# Nanobody substitutions against ribosomal protein bS16

The target was small ribosomal subunit protein bS16 from Planctomycetota.

Target sequence: MVRIRLQRQGRRNAPFYRLNAIDQRTRRDGRVIEALGWFNPLEKDAEKQLSLNGERIQYWLSVGAQPTETVRDMLGRAELLPAKMKEQWEADRKHARDVVEQKKAAAEAEAAAAAAGEGEKAQG

Starting nanobody, numbered sequentially along the chain: QVQLVESGGALVQPGGSLRLSCAASGFTDSFYEDRWYRQAPGKEREWVAGMLSPFDDASYEDSVKGRFTISRDDARNTVYLQMNSLKPEDTAVYYCNVGLISSYWGQGTQVTVSS

Predicted complex (target, then binder):
Amino acid sequence: MVRIRLQRQGRRNAPFYRLNAIDQRTRRDGRVIEALGWFNPLEKDAEKQLSLNGERIQYWLSVGAQPTETVRDMLGRAELLPAKMKEQWEADRKHARDVVEQKKAAAEAEAAAAAAGEGEKAQG
Amino acid sequence: QVQLVESGGALVQPGGSLRLSCAASGFTDSFYEDRWYRQAPGKEREWVAGMLSPFDDASYEDSVKGRFTISRDDARNTVYLQMNSLKPEDTAVYYCNVGLISSYWGQGTQVTVSS
């Protein structure tokens, strides 16, 4: 089974991430088959933080490699997902947005109810 | 539509503390960075701190290490910057920036450190 995942490298206080195609048959680390890009969170220019080999990524996706959820989000933003995977990714994002808005609305209602309860206590 | 709202900026004395907040709405990526930048008058905006989700890796500009702490409350979709031992050179407008490939900026919140 080939996965596409980010692997953390670098020092404890200077992280660096590589995007790799991984043969994940036997262990948690898997064997790196091909380096597909990198991400440097320490780069101050956000546009220079990320490098993706789009052609090789698209090849691996076309032959059934499975990205992790984190990688799928990254590739969706980079417009590298094949059509079926992109459709599912967009549906999942819409659902996630709906859930976040429902949670935010519930938290706001709870805070308003708490404030109203404080007002009633002050009345009383 | 993604919106970021910073708050918590104030006037404080040297040695004081503040906690800045950046509340996000509409942002749902699972792999992204929360960042704090600051801009003093007449200067370019400079990076202060960042935290990479989902790994919770935090990093800091050298002059704020040990004094500032970035953290996140996922339930409230809010990132914080705890600023301790504040110095006059920390005076700036502080901005949050969220995202990875496409990123979004808040409006900024003024921090002034002065006796």

All structures and binding effects described here were computed, not measured in a laboratory.

## 1. F55Y

After F55Y in the binder's CDR2, predicted affinity was about the same. The substitution added a hydroxyl to the aromatic ring, but neither version could be placed reliably on the target, leaving no contacts to interpret. The starting design remained the incumbent.

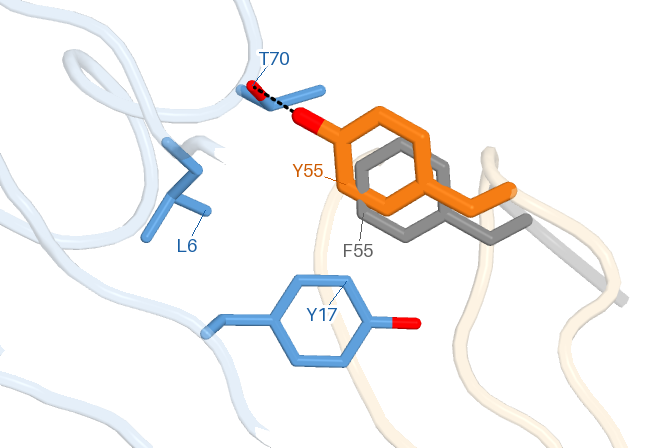
Binder F55Y near target L6, Y17 and T70, with the old side chain gray, the new one orange and target residues blue, as in all close-ups. Throughout, dashed lines are the polar contacts of just the one model drawn; the text follows the consensus of the predictions, so the two can differ.

## 2. E33T and L52D

The mutant with E33T in CDR1 and L52D in CDR2 was predicted to bind more strongly and became the incumbent. A defined binding mode now emerged. Binder T33 rested against target F39 and P41 and hydrogen-bonded to Q49, while binder D52 contacted target Y17 and P41 and hydrogen-bonded to Y17. Short polar side chains seemed to suit this surface of rings and polar groups, though their separate contributions were unresolved.

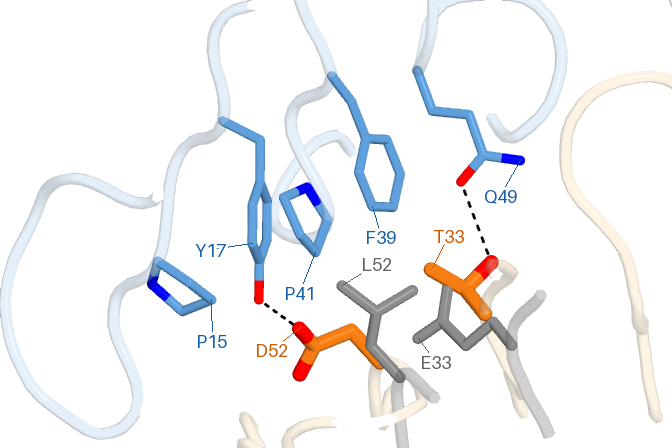
Binder E33T and L52D with target P15, Y17, F39, P41 and Q49.

## 3. P54L

Under P54L in CDR2, modelled affinity held roughly steady, and the incumbent was kept. The proline had no consistent target contact, and the leucine only grazed target T70. Binder T28 gained hydrogen bonds to target R93, but binder R35 and Y37 lost theirs to target Q49 and the K44 backbone, respectively. These shifts may have cancelled out.

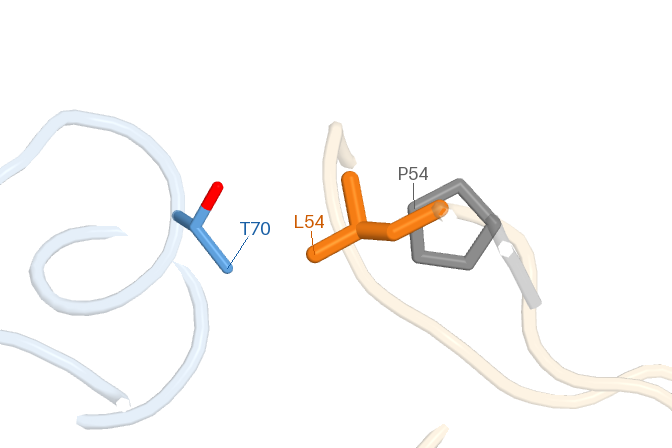
Binder P54L with target T70.

## 4. F55H

Once F55H was in the sequence, predicted affinity was higher, and this mutant became the incumbent. Binder F55 had lain against target Y17, whereas the smaller, more polar histidine had no persistent partner on the target. The contacts did not explain the gain.

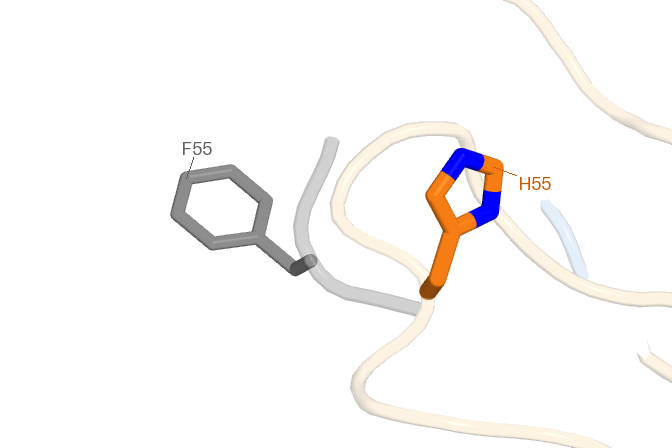
Binder F55H, with the old binder laid onto the new pose and no target residue close enough to draw.

## 5. F31V

Carrying F31V in CDR1, the nanobody was predicted to be a stronger binder and replaced the incumbent. Binder F31 had touched target L6, Y17, F39 and T70. Valine kept all but Y17, and neighbouring binder S30 gained contact with target T70. A compact hydrophobic side chain may have let the loop settle closer to this largely nonpolar patch.

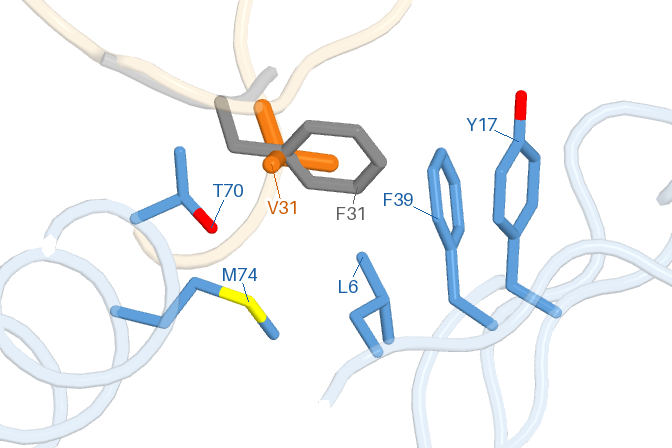
Binder F31V with target L6, Y17, F39, T70 and M74.

## 6. T33S

After T33S, computed affinity was essentially unchanged, so T33 was retained. Lacking threonine's methyl group, serine lost contact with target F39, but it kept the hydrogen bond to Q49 and added one to the P41 backbone. Elsewhere, binder L100 gained contacts while binder S30 lost its hold on target T70 and D73. The shared hydroxyl appeared to matter more than the methyl.

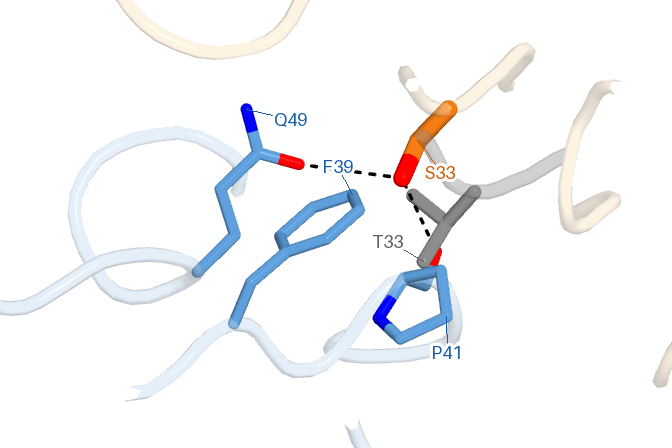
Binder T33S with target F39, P41 and Q49.

## 7. V31L and L100F

The mutant combining V31L with L100F in CDR3 was predicted to bind far more weakly and was discarded. Binder L31 exchanged target L6 for M74, and binder F100 gave up target Q49 while reaching M74 and R77. Binder T28 also lost its hydrogen bond to target R77. Both enlarged side chains met target F39 and M74, suggesting that they crowded the same patch.

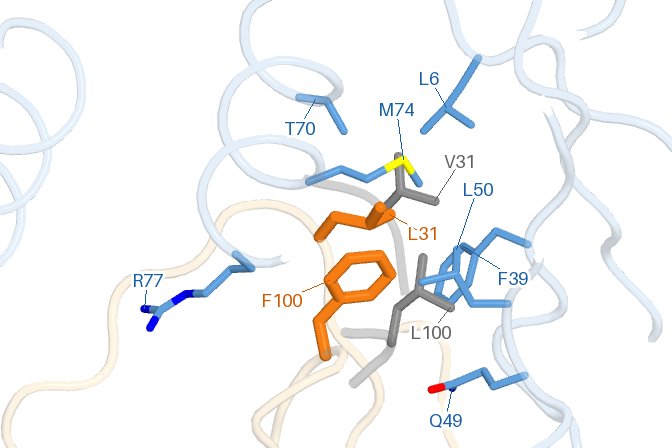
Binder V31L and L100F with target L6, F39, Q49, L50, T70, M74 and R77.

## 8. T28D, S30E and H55Q

Under T28D, S30E and H55Q, predicted affinity fell sharply, and the incumbent stood. Binder T28 and S30 had hydrogen-bonded to target R77 and D73, respectively. The mutant docked differently, with binder D28 and E30 forming salt bridges to target R3 and R5, and binder Q55 touching target R8. Added negative charge near target D73 may have disfavored the earlier arrangement, although no substitution was isolated.

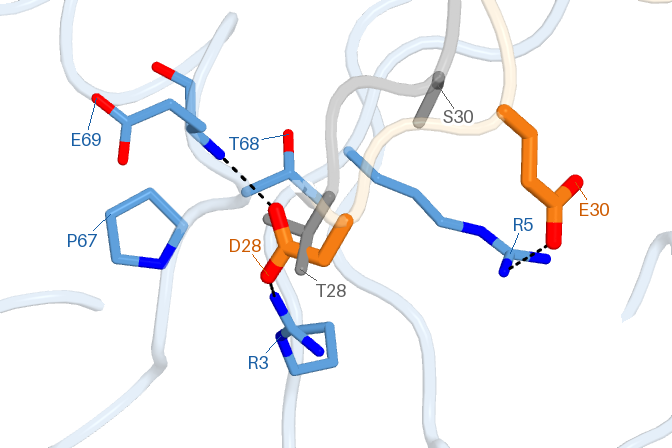
Binder T28D and S30E with target R3, R5, P67, T68 and E69, the old binder laid onto the new pose.

## 9. D29E and R35V

Once D29E and R35V were introduced in CDR1, expected affinity was much lower, and neither was kept. Binder D29 had formed a salt bridge with target R77, and binder R35 had hydrogen-bonded to target Q49 and the backbone of P41 and E43. The mutant had no reliable placement. Valine cannot supply arginine's hydrogen bonds, and the longer glutamate may have fitted the salt bridge poorly, so either could have contributed.

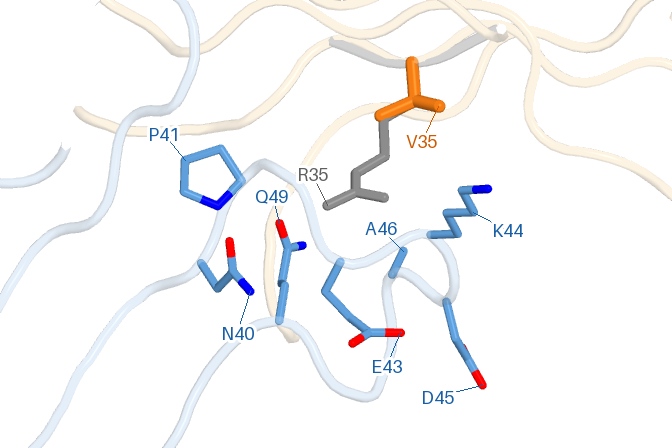
Binder R35V with target P41, E43, Q49 and their neighbours, the mutant laid onto the earlier design's pose.

## 10. D29E and I101K

Carrying D29E and I101K, the nanobody was predicted to be a far weaker binder, and the incumbent remained. Binder I101, in CDR3, had nestled against target L50, M74, R77 and A78, but the mutant could not be docked with confidence. Lysine would put a positive charge on a mostly hydrophobic surface beside an arginine. However, D29E was shared with mutant 9 and could have accounted for both losses.

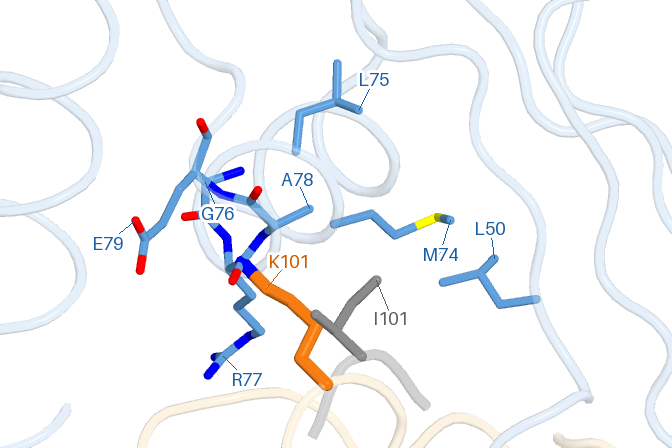
Binder I101K with target L50, M74, R77, A78 and their neighbours, the mutant laid onto the earlier design's pose.

## 11. L100F

After L100F alone, predicted affinity was lower, so leucine stayed. The ring kept contact with target F39 but traded Q49 and L50 for M74. Binder Y104 gained a hydrogen bond to target R77, while binder T28 lost its own. Phenylalanine seemed to fit leucine's site poorly. The loss was smaller than in mutant 7, implying that V31L had added to the penalty there.

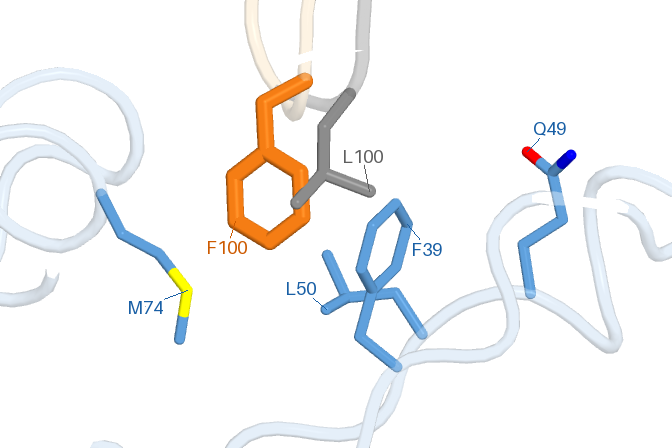
Binder L100F with target F39, Q49, L50 and M74.

## 12. G99P

Under G99P in CDR3, modelled affinity dropped steeply, and the substitution was rejected. Binder G99 had only brushed target Q49, yet the mutant had no dependable binding mode. Proline restricts the backbone and removes its amide hydrogen, which may have distorted the loop presenting binder L100 and I101.

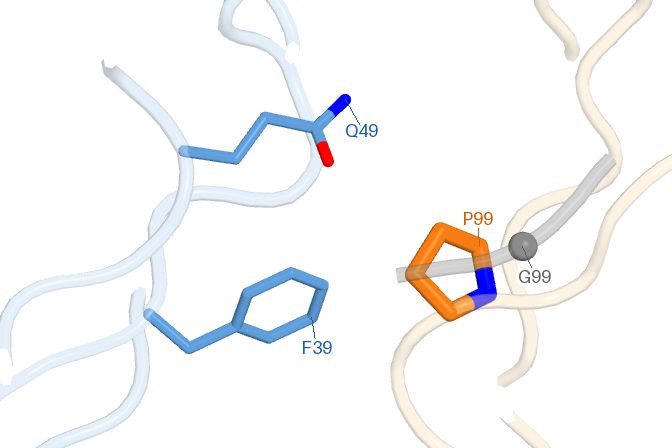
Binder G99P with target F39 and Q49.

## 13. T28S, S30T and P54L

Once T28S, S30T and P54L were combined, predicted affinity was higher, and this mutant became the incumbent. Binder position 28 moved from target R77 to the helical residues A96 and R97, and its backbone hydrogen-bonded to R93. Binder T30 preserved the serine's hydrogen bonds to target D73. Binder L54 and H55, previously without stable partners, both met target Y17. P54L had made little difference alone in an earlier background, and the gain could not be assigned to one substitution.

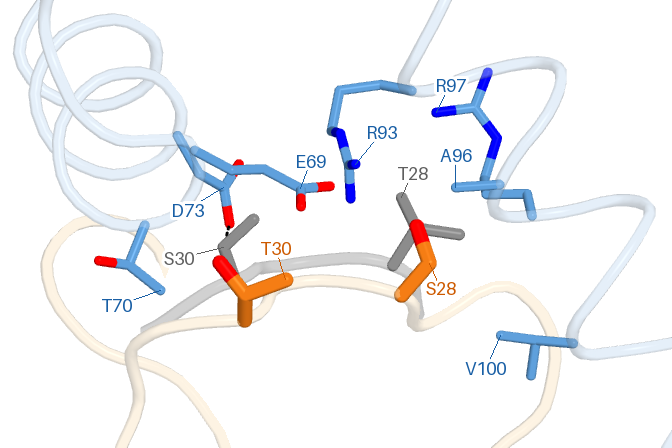
Binder T28S and S30T with target E69, T70, D73, R93, A96, R97 and V100, the old binder laid onto the new pose.

## 14. M51L, A58V and L100Y

Carrying M51L and A58V in CDR2 together with L100Y, the nanobody was expected to bind far more weakly and was set aside. Binder position 51 still skimmed target L42, and position 58 kept its backbone hydrogen bond to target N13. Binder Y100 reached target M74, R77 and D73, but the backbones of binder A24, G26 and S28 lost hydrogen bonds to target K104, E101 and R93. As with L100F, an aromatic ring may have shifted the binder, though the CDR2 substitutions could also have contributed.

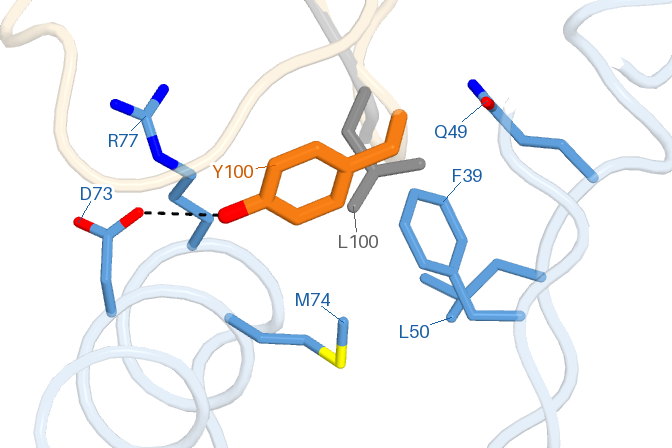
Binder L100Y with target F39, Q49, L50, D73, M74 and R77.

## 15. T33I, L54P and H55F

After T33I, L54P and H55F, computed affinity was far lower, and the incumbent was retained. No trustworthy pose remained. Isoleucine lacked the hydroxyl with which binder T33 had bonded to target Q49 and the P41 backbone. The other substitutions reverted binder L54 and H55, which had both contacted target Y17, the histidine through a hydrogen bond. Lost polar contacts were a plausible, unconfirmed cause.

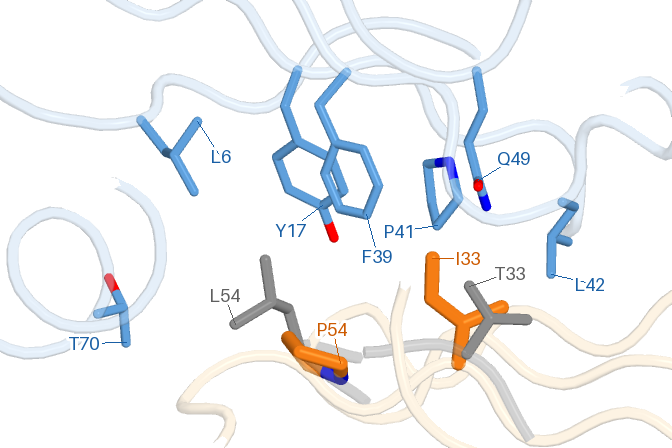
Binder T33I and L54P with target Y17, F39, P41, Q49 and nearby residues, the mutant laid onto the earlier design's pose.

## 16. D52L

The D52L mutant was predicted to bind much more weakly than the incumbent, so aspartate stayed. Leucine touched target Y17 and F39 but lost the hydrogen bond to Y17 and the contacts with P15 and P41. Binder V31 also lost contact with target F39. This isolated reversion suggested that D52 served as a polar anchor and had contributed to the gain in mutant 2.

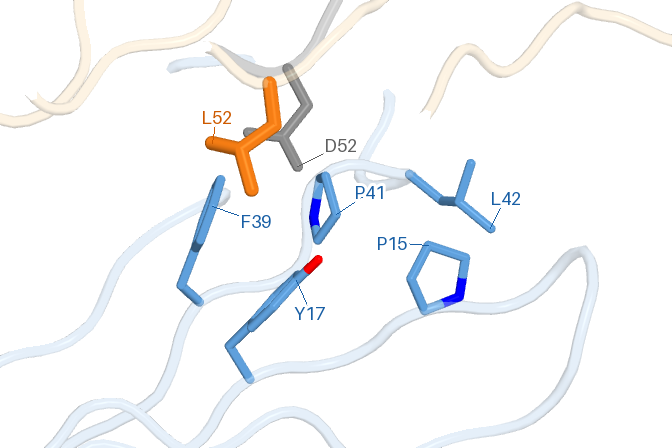
Binder D52L with target P15, Y17, F39, P41 and L42.

## 17. T30K

Under T30K, predicted affinity stayed about level, and the incumbent was kept. Lysine gave up the side-chain hydrogen bond to target D73, preserved the backbone one and formed a salt bridge with target E69. Binder S28 lost its bond to target R93. The new charge pairing apparently did no more than offset these losses.

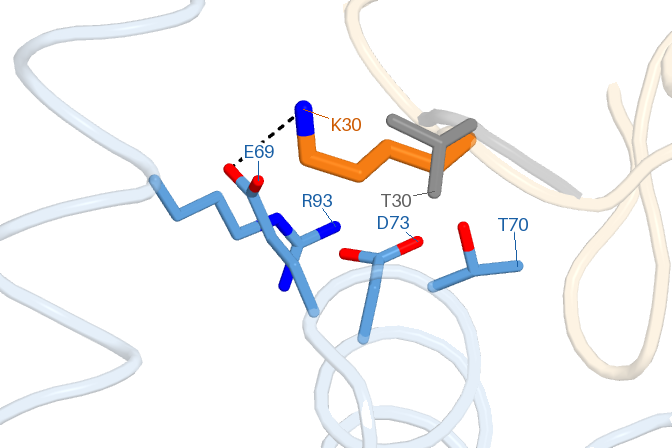
Binder T30K with target E69, T70, D73 and R93.

## Final design and target preferences

Mutant 13 was the best design overall, with a confidently modelled interface and a predicted affinity far above the starting nanobody's. It carried T28S, S30T, F31V, E33T, L52D, P54L and F55H.

Final sequence: QVQLVESGGALVQPGGSLRLSCAASGFSDTVYTDRWYRQAPGKEREWVAGMDSLHDDASYEDSVKGRFTISRDDARNTVYLQMNSLKPEDTAVYYCNVGLISSYWGQGTQVTVSS

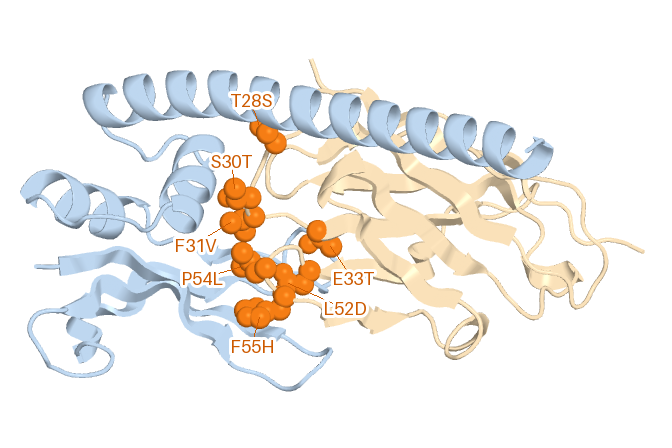
The final complex, with the target pale blue, the binder pale orange and side chains differing from the start shown as orange spheres.

The predictions favored modestly sized hydrophobic residues around target F39 and L50: binder V31, L100 and I101, with G99 preceding the CDR3 pair. Beside these they favored a small hydroxyl-bearing residue at binder position 33, facing target P41 and Q49, and aspartate at 52, bonded to target Y17. Histidine was preferred to phenylalanine at 55. Binder position 30, facing target D73, accepted serine, threonine or lysine.

The final model also paired binder D29 with target R77, binder D57 with target R8, and binder R35 with target Q49, while the backbones of binder A24, G26 and S28 gripped the helical stretch from target R93 to K104. None of these contacts was tested in isolation.

The predictions argued most directly against phenylalanine at binder positions 31 and 100, leucine at 52 and proline at 99. Acidic residues at 28 and 30, D29E, V31L, T33I, R35V, L100Y and I101K were disfavored only in combinations, making them less certain things to avoid.